A phenylalanine on a helix, flanked by leucine and isoleucine, marked the hydrophobic site addressed on the target, a UDP-glucuronosyltransferase from Strongyloidea. All structures and outcomes described here were computed, and none was measured in an assay.

Target sequence: MANVNEFSETPRPTANIIRYIGGATIYDAKPLSEDLDEILNERALTVLFSMGSLAQSKNMPDRMKKDIIDTFASYPNVTFIWKYESDDIDVATYVNIHLMKWVPQTDLLADKRLSLFVTHGGMNSMLEAIFHGKPMVVVPLFGDQQLNSKIAKKRRVGILIERHNLNRKTLTEAFQNTLTNR

Starting nanobody: QVQLVESGGGSVQAGGSLRLSCVASGDISSFELVGWFRQAPGKEREGVAALAIENGRKYYADSVKGRFTVSLDNAKNTVYLQMNSLKPEDTALYYCAAIKDIEYGLSPLPALDYWGQGTQVTVSA

Folding the sequences together gives this model.
């Protein structure tokens, strides 16, 4: 059986989880990468911002990217991990913003230090967050992630921000409800 | 309408096995996620093992991976938790829980719609 829960962004590969074959057991405990573990320890609150693999963040309109950066910058006591697929934006002046081309989403969602998951609302991502009890902000994308938000009647999974409304105001409101309202 | 009823809890010594059952009064195939959650004294409730109904994807807490298996029998409207190599730290009240429709809302906290009353598992050293 292949390793199903091992993701790493470290320059050093971690050992794979070794399946049981014929009663034999081989140890394969994989911690988070050293870099990611340090990031998770930087601040009391950490947010994962990931739009999944099909609708990459690098393809957002420039104004939306700016609004996201400005919002993250306005929370200097919160660490933001942003799954971002290219080098076309510069966040080096913001010590609380970390761009990563690949993130170990399963490991992050299992980690108690992760405070909030901002997601496009893919079914697998939402069910994984629900299983781990992670608060969510959901920003649905067009196509197969479309949801019937106009008829939503109960609070079950997370705060919805429709894509055309993803801006500094709405993202700030969502963060106020998720990071400071306990 | 839907009720979840757990059974199979009990006392066992470390290294032992138990099988929990959760019978749904409604059609369990209509859920998005069904699974097992536990709460030990003085601790927060945590996910143990769960199954996405549409695609069969399974989720496990790291502490139980390789020891516990979640499975579904649609014909019996029952979800199972096979617990092997039990440890004292597995002692908890185990709940069957499910979500039927994923709806967005004004609250960020995920909430499962249906919960059983729980079955106690006690593992002695």
């Amino acid at each position: 059986m292949a390793n199903v829960n091992e993701f790493s962004e470290t320059p050093r590969p971690t050992a794979n989880i070794i399946r049981y074959i014929g009663g034999a057991t081989i140890y394969d405990a994989k911690p988070l990468s050293e870099d990611l573990d340090e990031i998770l320890n930087e601040r009391a609150l950490t947010v994962l911002f990931s739009m999944g693999s099909l609708a990459q963040s690098k393809n957002m309109p420039d104004r939306m990217k700016k609004d996201i950066i400005d919002t993250f910058a306005s929370y200097p006591n919160v660490t933001f991990i942003w799954k971002y697929e290219s080098d076309d934006i510069d966040v080096a002046t913001y010590v609380n913003i970390h761009l990563m081309k690949w993130v170990p989403q399963t490991d992050l969602l299992a980690d108690k230090r992760l405070s909030l998951f901002v997601t496009h609302g893919g079914m697998n991502s939402m069910l994984e967050a629900i299983f781990h009890g992670k608060p969510m902000v959901v920003v649905p994308l067009f196509g197969d992630q479309q949801l019937n938000s106009k008829i939503a009647k109960k609070r079950r999974v997370g705060i919805l921000i429709e894509r055309h409304n993803l801006n500094r105001k709405t993202l700030t409101e969502a963060f106020q409800n998720t990071l400071t309202n306990r | 309408q839907v009720q979840l009823v757990e059974s199979g809890g009990g006392s066992v010594q470390a290294g032992g096995s138990l099988r929990l059952s959760c019978v749904a009064s409604g059609d369990i195939s209509s859920f998005e996620l069904v699974g097992w959650f536990r709460q030990a004294p003085g601790k927060e409730r945590e996910g143990v093992a769960a199954l996405a109904i549409e695609n069969g994807r399974k989720y496990y807490a790291d502490s139980v991976k390789g020891r516990f298996t979640v499975s579904l029998d649609n014909a019996k409207n029952t979800v199972y938790l096979q617990m092997n190599s039990l440890k004292p730290e597995d002692t908890a009240l185990y709940y069957c829980a499910a979500i039927k429709d994923i709806e967005y809302g004004l609250s960020p906290l995920p909430a499962l719609d249906y919960w059983g009353q729980g079955t106690q598992v006690t593992v002695s050293a």

Numbering ran sequentially along each chain, not by an antibody scheme. Initially, nanobody CDR2 residues Ala50 and Tyr59 lay against target Phe131, while CDR3 covered target Ile130 and formed backbone hydrogen bonds with Met136, Arg156 and Gly158. Each step made substitutions in the best nanobody so far, called the template.

## Step 1: Asn55 and Pro110

Tyrosine in place of both Asn55 and Pro110 ranked worse. Asn55 had hydrogen-bonded to target Asn124, and Pro110 had rested on target Ile130, Gly133 and Lys134. The variant could not be placed reliably, so crowding by either ring was only a possible explanation.

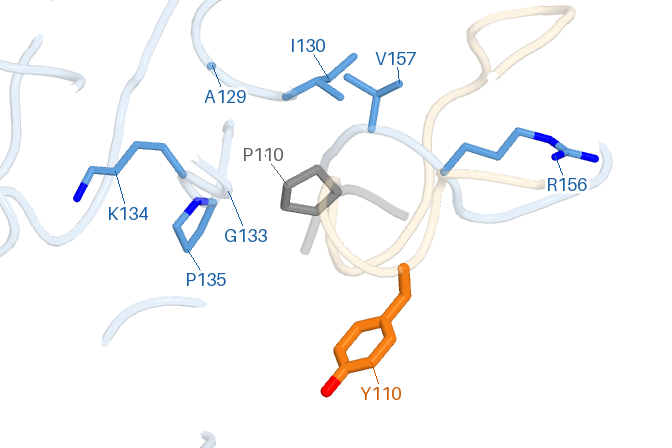
Tyrosine (orange) in place of Pro110 (gray), overlaid on the template's pose, with target Ile130, Gly133 and Lys134 in blue. Each close-up shows one of several predicted models, with close polar atoms joined by dashes; the description keeps to bonds found in a majority of the models.

## Step 2: Glu103 and Pro108

Phenylalanine in place of Glu103 and tryptophan in place of Pro108 were predicted to be harmless but were not kept. In a shifted pose, Phe103 reached target Met126, Leu147, Lys150 and Val157. Backbone hydrogen bonds to target Met136 and Gly158 disappeared, perhaps cancelling the added packing.

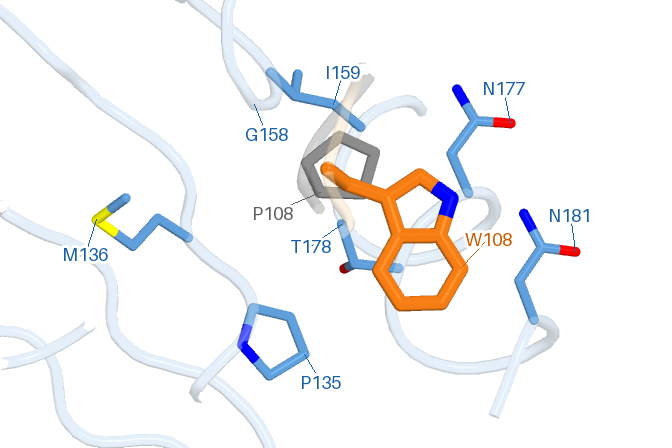
Tryptophan in place of Pro108, near target Pro135, Ile159 and Thr178.

## Step 3: Ile102 and Glu103

Leucine in place of Ile102, with threonine in place of Glu103, ranked about level, leaving the template unchanged. Thr103 gained backbone hydrogen bonds to target Arg156 and Val157, but Leu102 lost target Met126 and Ile130, suggesting an even trade.

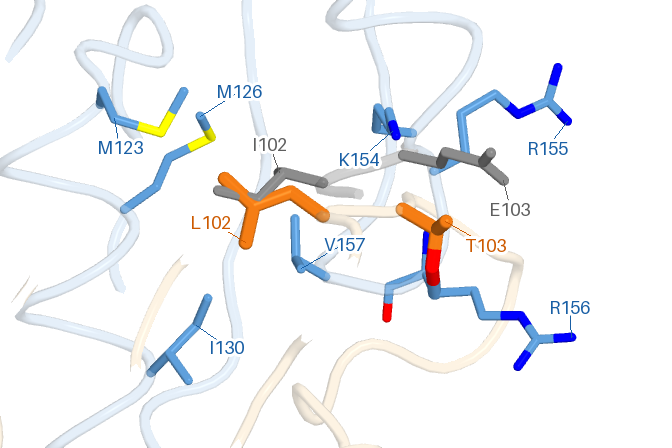
Leucine in place of Ile102 and threonine in place of Glu103, near target Met123, Arg156 and Val157.

## Step 4: Glu32 and Tyr104

With leucine in place of Glu32 and valine in place of Tyr104, the modelled interface improved, and this became the template. Leu32 only grazed target Leu127, while Val104 gave up the tyrosine's packing on target Met126, Val138 and Leu160. The contacts did not explain the gain.

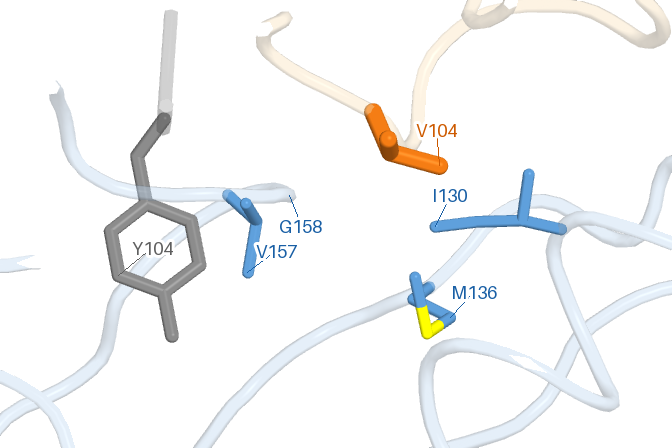
Valine in place of Tyr104, overlaid in the new pose, near target Val157 and Gly158.

## Step 5: Asp101 and Leu106

Arginine in place of Asp101 and glutamate in place of Leu106 were predicted to be very harmful. No dependable pose emerged. Asp101 had bordered target Lys154 and Arg155, and Leu106 target Ile159, so either charge repulsion or a carboxylate beside a nonpolar surface could have contributed.

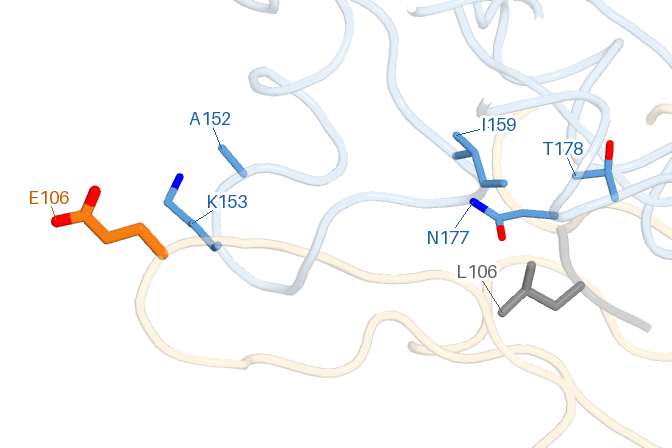
Glutamate in place of Leu106, overlaid on the template's pose, near target Ile159 and Thr178.

## Step 6: Leu32 and Leu33

Glutamate in place of Leu32 and isoleucine in place of Leu33 ranked far worse, with the pose unresolved. Both CDR1 leucines had lightly touched target Leu127. Because the starting design had accommodated Glu32, branching near the backbone at position 33 was a plausible but unisolated cause.

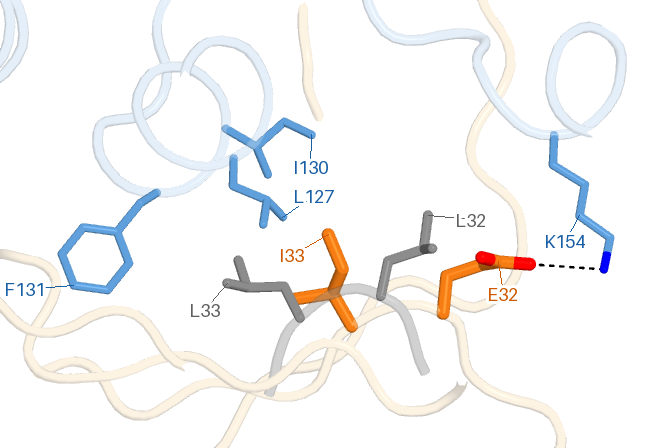
Glutamate in place of Leu32 and isoleucine in place of Leu33, near target Leu127 and Phe131.

## Step 7: Ser30 and Leu33

A variant with glutamate in place of Ser30 and tyrosine in place of Leu33 was expected to be a much weaker binder. Its placement was uncertain. Ser30 had made no lasting contact, whereas Leu33 had adjoined target Leu127 and Phe131, again suggesting a shape constraint at position 33.

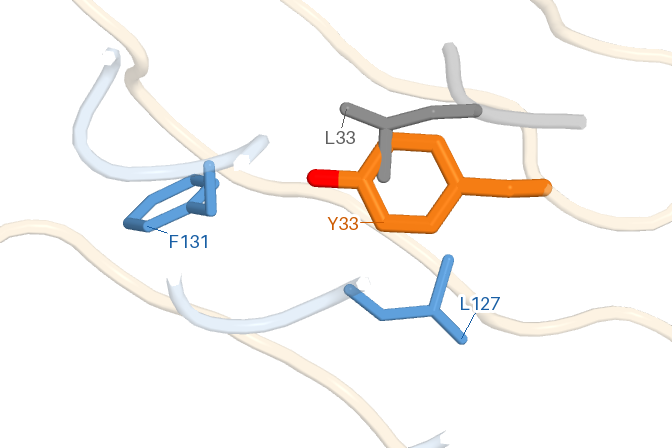
Tyrosine in place of Leu33, near target Leu127 and Phe131.

## Step 8: Tyr59 and Ala111

Methionine in place of Tyr59 and leucine in place of Ala111 made little predicted difference and were not retained. Met59 still met target Glu128 and Phe131 but lost Leu127 and the hydrogen bond to the Asn124 backbone. A new salt bridge from nanobody Arg57 to target Glu128 may have compensated. Leu111 made only marginal contact.

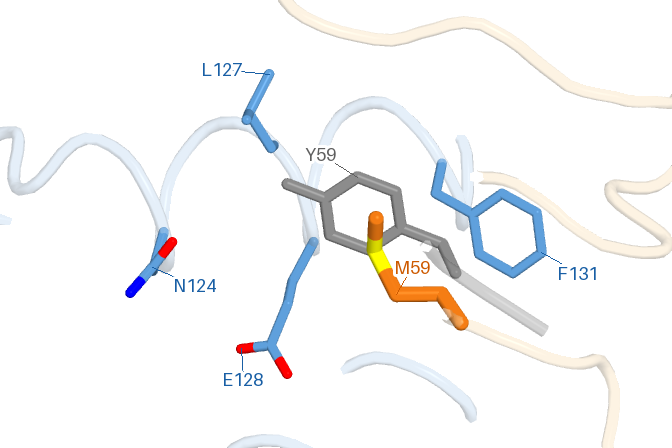
Methionine in place of Tyr59, near target Asn124, Glu128 and Phe131.

## Step 9: Ile99 and Glu103

With leucine in place of Ile99 and serine in place of Glu103, the nanobody was predicted to bind more tightly and became the template. Leu99 settled against target Ile130, which isoleucine had only brushed. Ser103 added hydrogen bonds to the backbone of target Arg155 and Val157. Either the closer nonpolar fit or these bonds could have accounted for the gain.

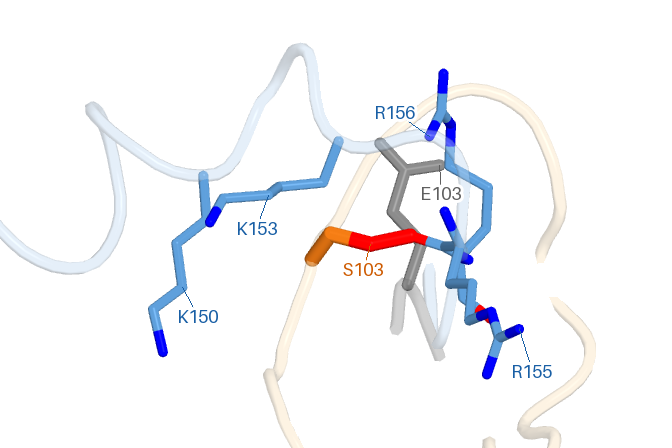
Serine in place of Glu103, overlaid in the new pose, near target Arg155 and Arg156.

## Step 10: Leu32 and Ile102

Lysine in place of Leu32 and leucine in place of Ile102 were predicted to be harmless, and the template stood. Position 32 stayed at the fringe of target Leu127, where a charge could presumably remain solvated. Leu102 lost target Ile130 and Val157 but kept Met123, Met126 and Leu127.

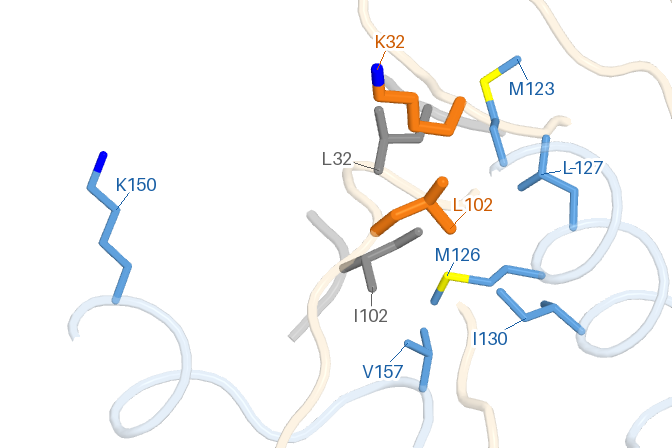
Lysine in place of Leu32 and leucine in place of Ile102, near target Met123, Met126 and Leu127.

## Step 11: Asp101 and Ser107

Arginine in place of Asp101 and asparagine in place of Ser107 ranked about the same and were not adopted. Arg101 reached target Ala152, and nanobody Glu54 paired with target Lys150, but backbone hydrogen bonds to target Met136 and Gly158 were lost. Tolerance of Arg101 here pointed to Glu106 as the likelier problem in step 5, although the templates differed.

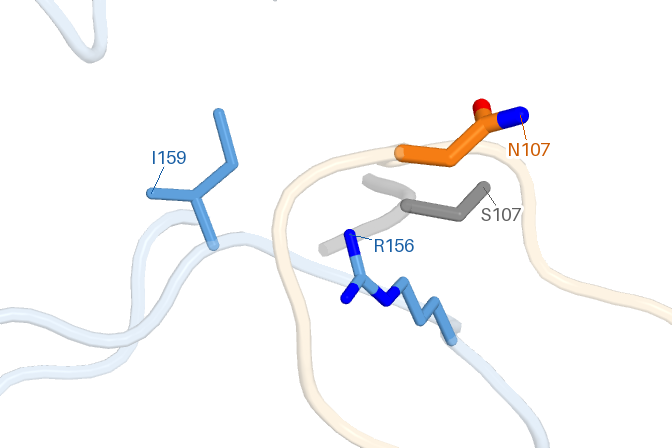
Asparagine in place of Ser107, near target Arg156 and Ile159.

## Step 12: Leu99 and Gly105

With methionine in place of Leu99 and aspartate in place of Gly105, the modelled interface deteriorated. Met99 still contacted target Ile130, and Asp105 kept its backbone bond to target Gly158 while meeting Arg156. Nanobody Ser107, however, lost its own bond to Gly158, possibly reflecting a disturbed loop.

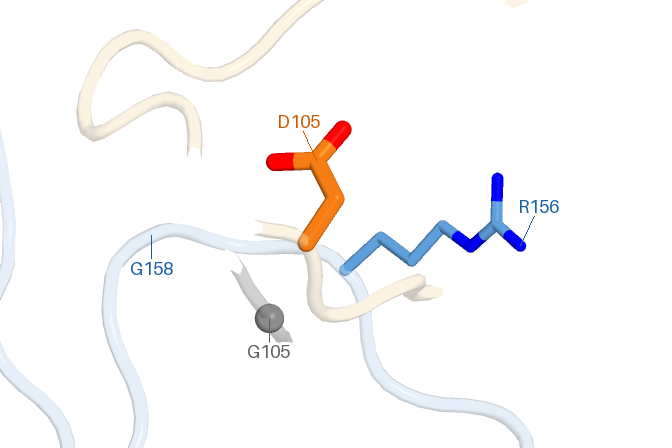
Aspartate in place of Gly105, near target Arg156 and Gly158.

## Step 13: Ser103 and Leu112

Tyrosine in place of Ser103 and aspartate in place of Leu112 gave a variant predicted to bind far more weakly. The pose moved, the serine's hydrogen bonds vanished, and neither new residue held a contact. Nanobody Phe37 left target Phe131, and Ile102 left target Met123 and Met126. Added bulk or added charge may have displaced CDR3.

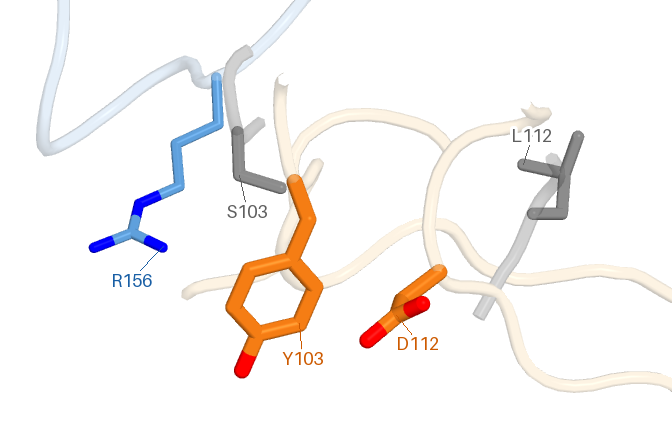
Tyrosine in place of Ser103 and aspartate in place of Leu112, overlaid in the new pose, with target Arg156.

## Step 14: Tyr59 and Ser103

Leucine in place of Tyr59 and glutamate in place of Ser103 ranked level with the template, which was retained. Leu59 kept target Glu128 and Phe131 but lost Leu127, and nanobody Arg57 again paired with Glu128. Glu103 exchanged the serine's hydrogen bonds for one to the backbone of target Lys154, suggesting that this basic edge accepted several polar arrangements.

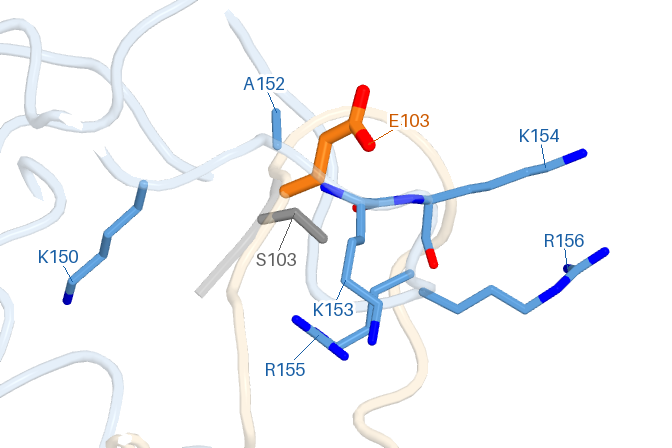
Glutamate in place of Ser103, near target Lys153, Lys154 and Arg155.

## Step 15: Ala50 and Pro110

Leucine in place of Ala50 and isoleucine in place of Pro110 were predicted to be strongly harmful. No trustworthy pose resulted. Ala50 had sat against target Phe131, perhaps with little spare room, and the rigid proline may have shaped CDR3 against target Gly133 and Lys134.

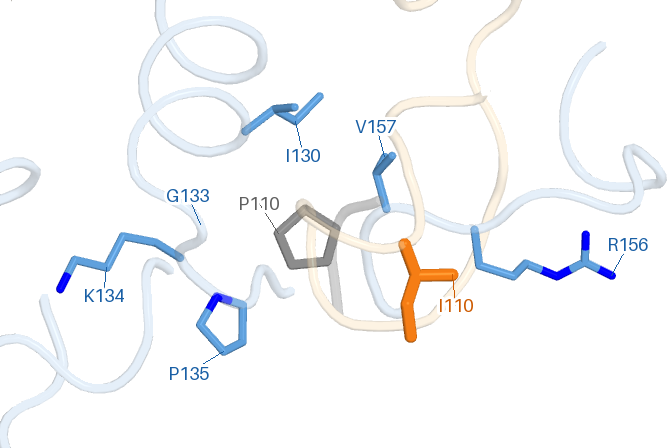
Isoleucine in place of Pro110, overlaid on the template's pose, near target Ile130, Gly133 and Lys134.

## Step 16: Ala50 and Tyr114

Valine in place of Ala50 and glutamine in place of Tyr114 ranked far worse and could not be positioned with confidence. Tyr114 had lacked a persistent target contact, so crowding of target Phe131 by valine was the simpler inference, although a structural role for the tyrosine remained possible.

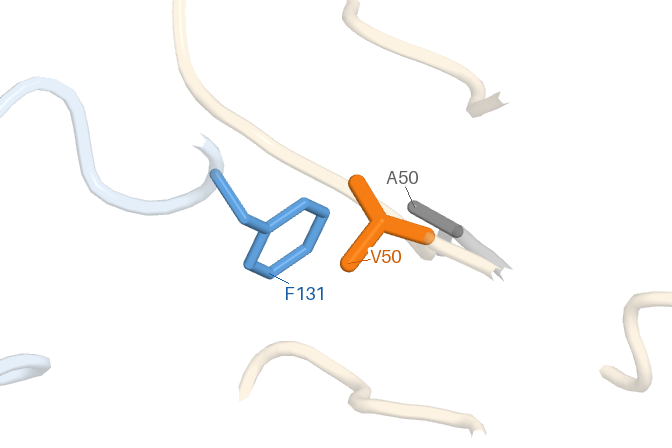
Valine in place of Ala50, overlaid on the template's pose, beside target Phe131.

## Step 17: Val34 and Gly105

Isoleucine in place of Val34 and alanine in place of Gly105 were predicted to be helpful and were kept. Ala105 traded the glycine's backbone bond with target Gly158 for packing on Ile130. As the pose shifted, nanobody Leu106 gained target Met136 and Ile151, while Ile102 exchanged target Met123 and Ile130 for Lys150, and Ser103 lost its bond to target Val157. The new hydrophobic packing may have outweighed these losses. Position 34 made no stable target contact before or after, but could have acted indirectly.

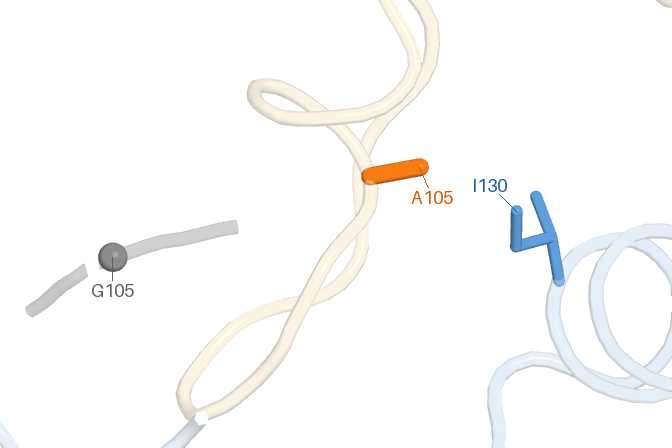
Alanine in place of Gly105, overlaid in the new pose, beside target Ile130.

## The resulting design

The step 17 design was the best overall, carrying Leu32, Ile34, Leu99, Ser103, Val104 and Ala105. It ranked far better than the start, although its interface was predicted with only moderate confidence.

Final nanobody: QVQLVESGGGSVQAGGSLRLSCVASGDISSFLLIGWFRQAPGKEREGVAALAIENGRKYYADSVKGRFTVSLDNAKNTVYLQMNSLKPEDTALYYCAALKDISVALSPLPALDYWGQGTQVTVSA

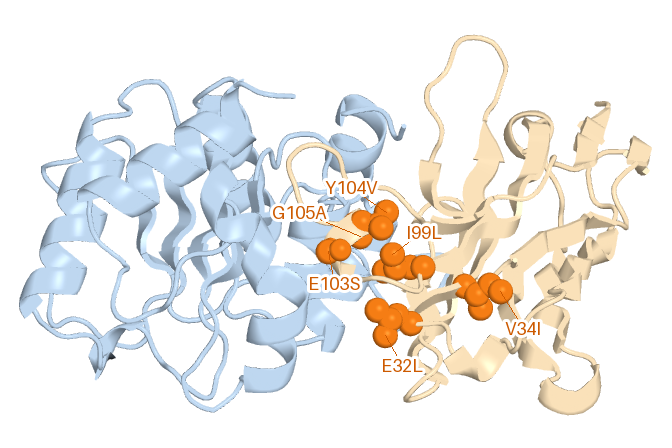
The whole final complex, with the target pale blue, the nanobody pale orange and side chains differing from the start as orange spheres.

The predictions favored close nonpolar coverage of target Leu127, Ile130 and Phe131, supplied by nanobody Leu33, Phe37, Ala50, Tyr59, Leu99 and Ala105. They also favored aliphatic side chains at nanobody positions 102 and 106, facing target Met126 and the patch of Met136, Val138, Ile151 and Ile159, respectively. Position 59 tolerated methionine or leucine, and position 103 suited serine while accepting several alternatives.

Because substitutions came in pairs, individual preferences remained inferences. The predictions argued against enlarging nanobody Ala50, replacing Leu33 or Pro110, or introducing acidic residues at positions 105, 106 and 112. Despite the target's nearby lysines and arginines, they favored a CDR3 that presented compact hydrophobic side chains to this site.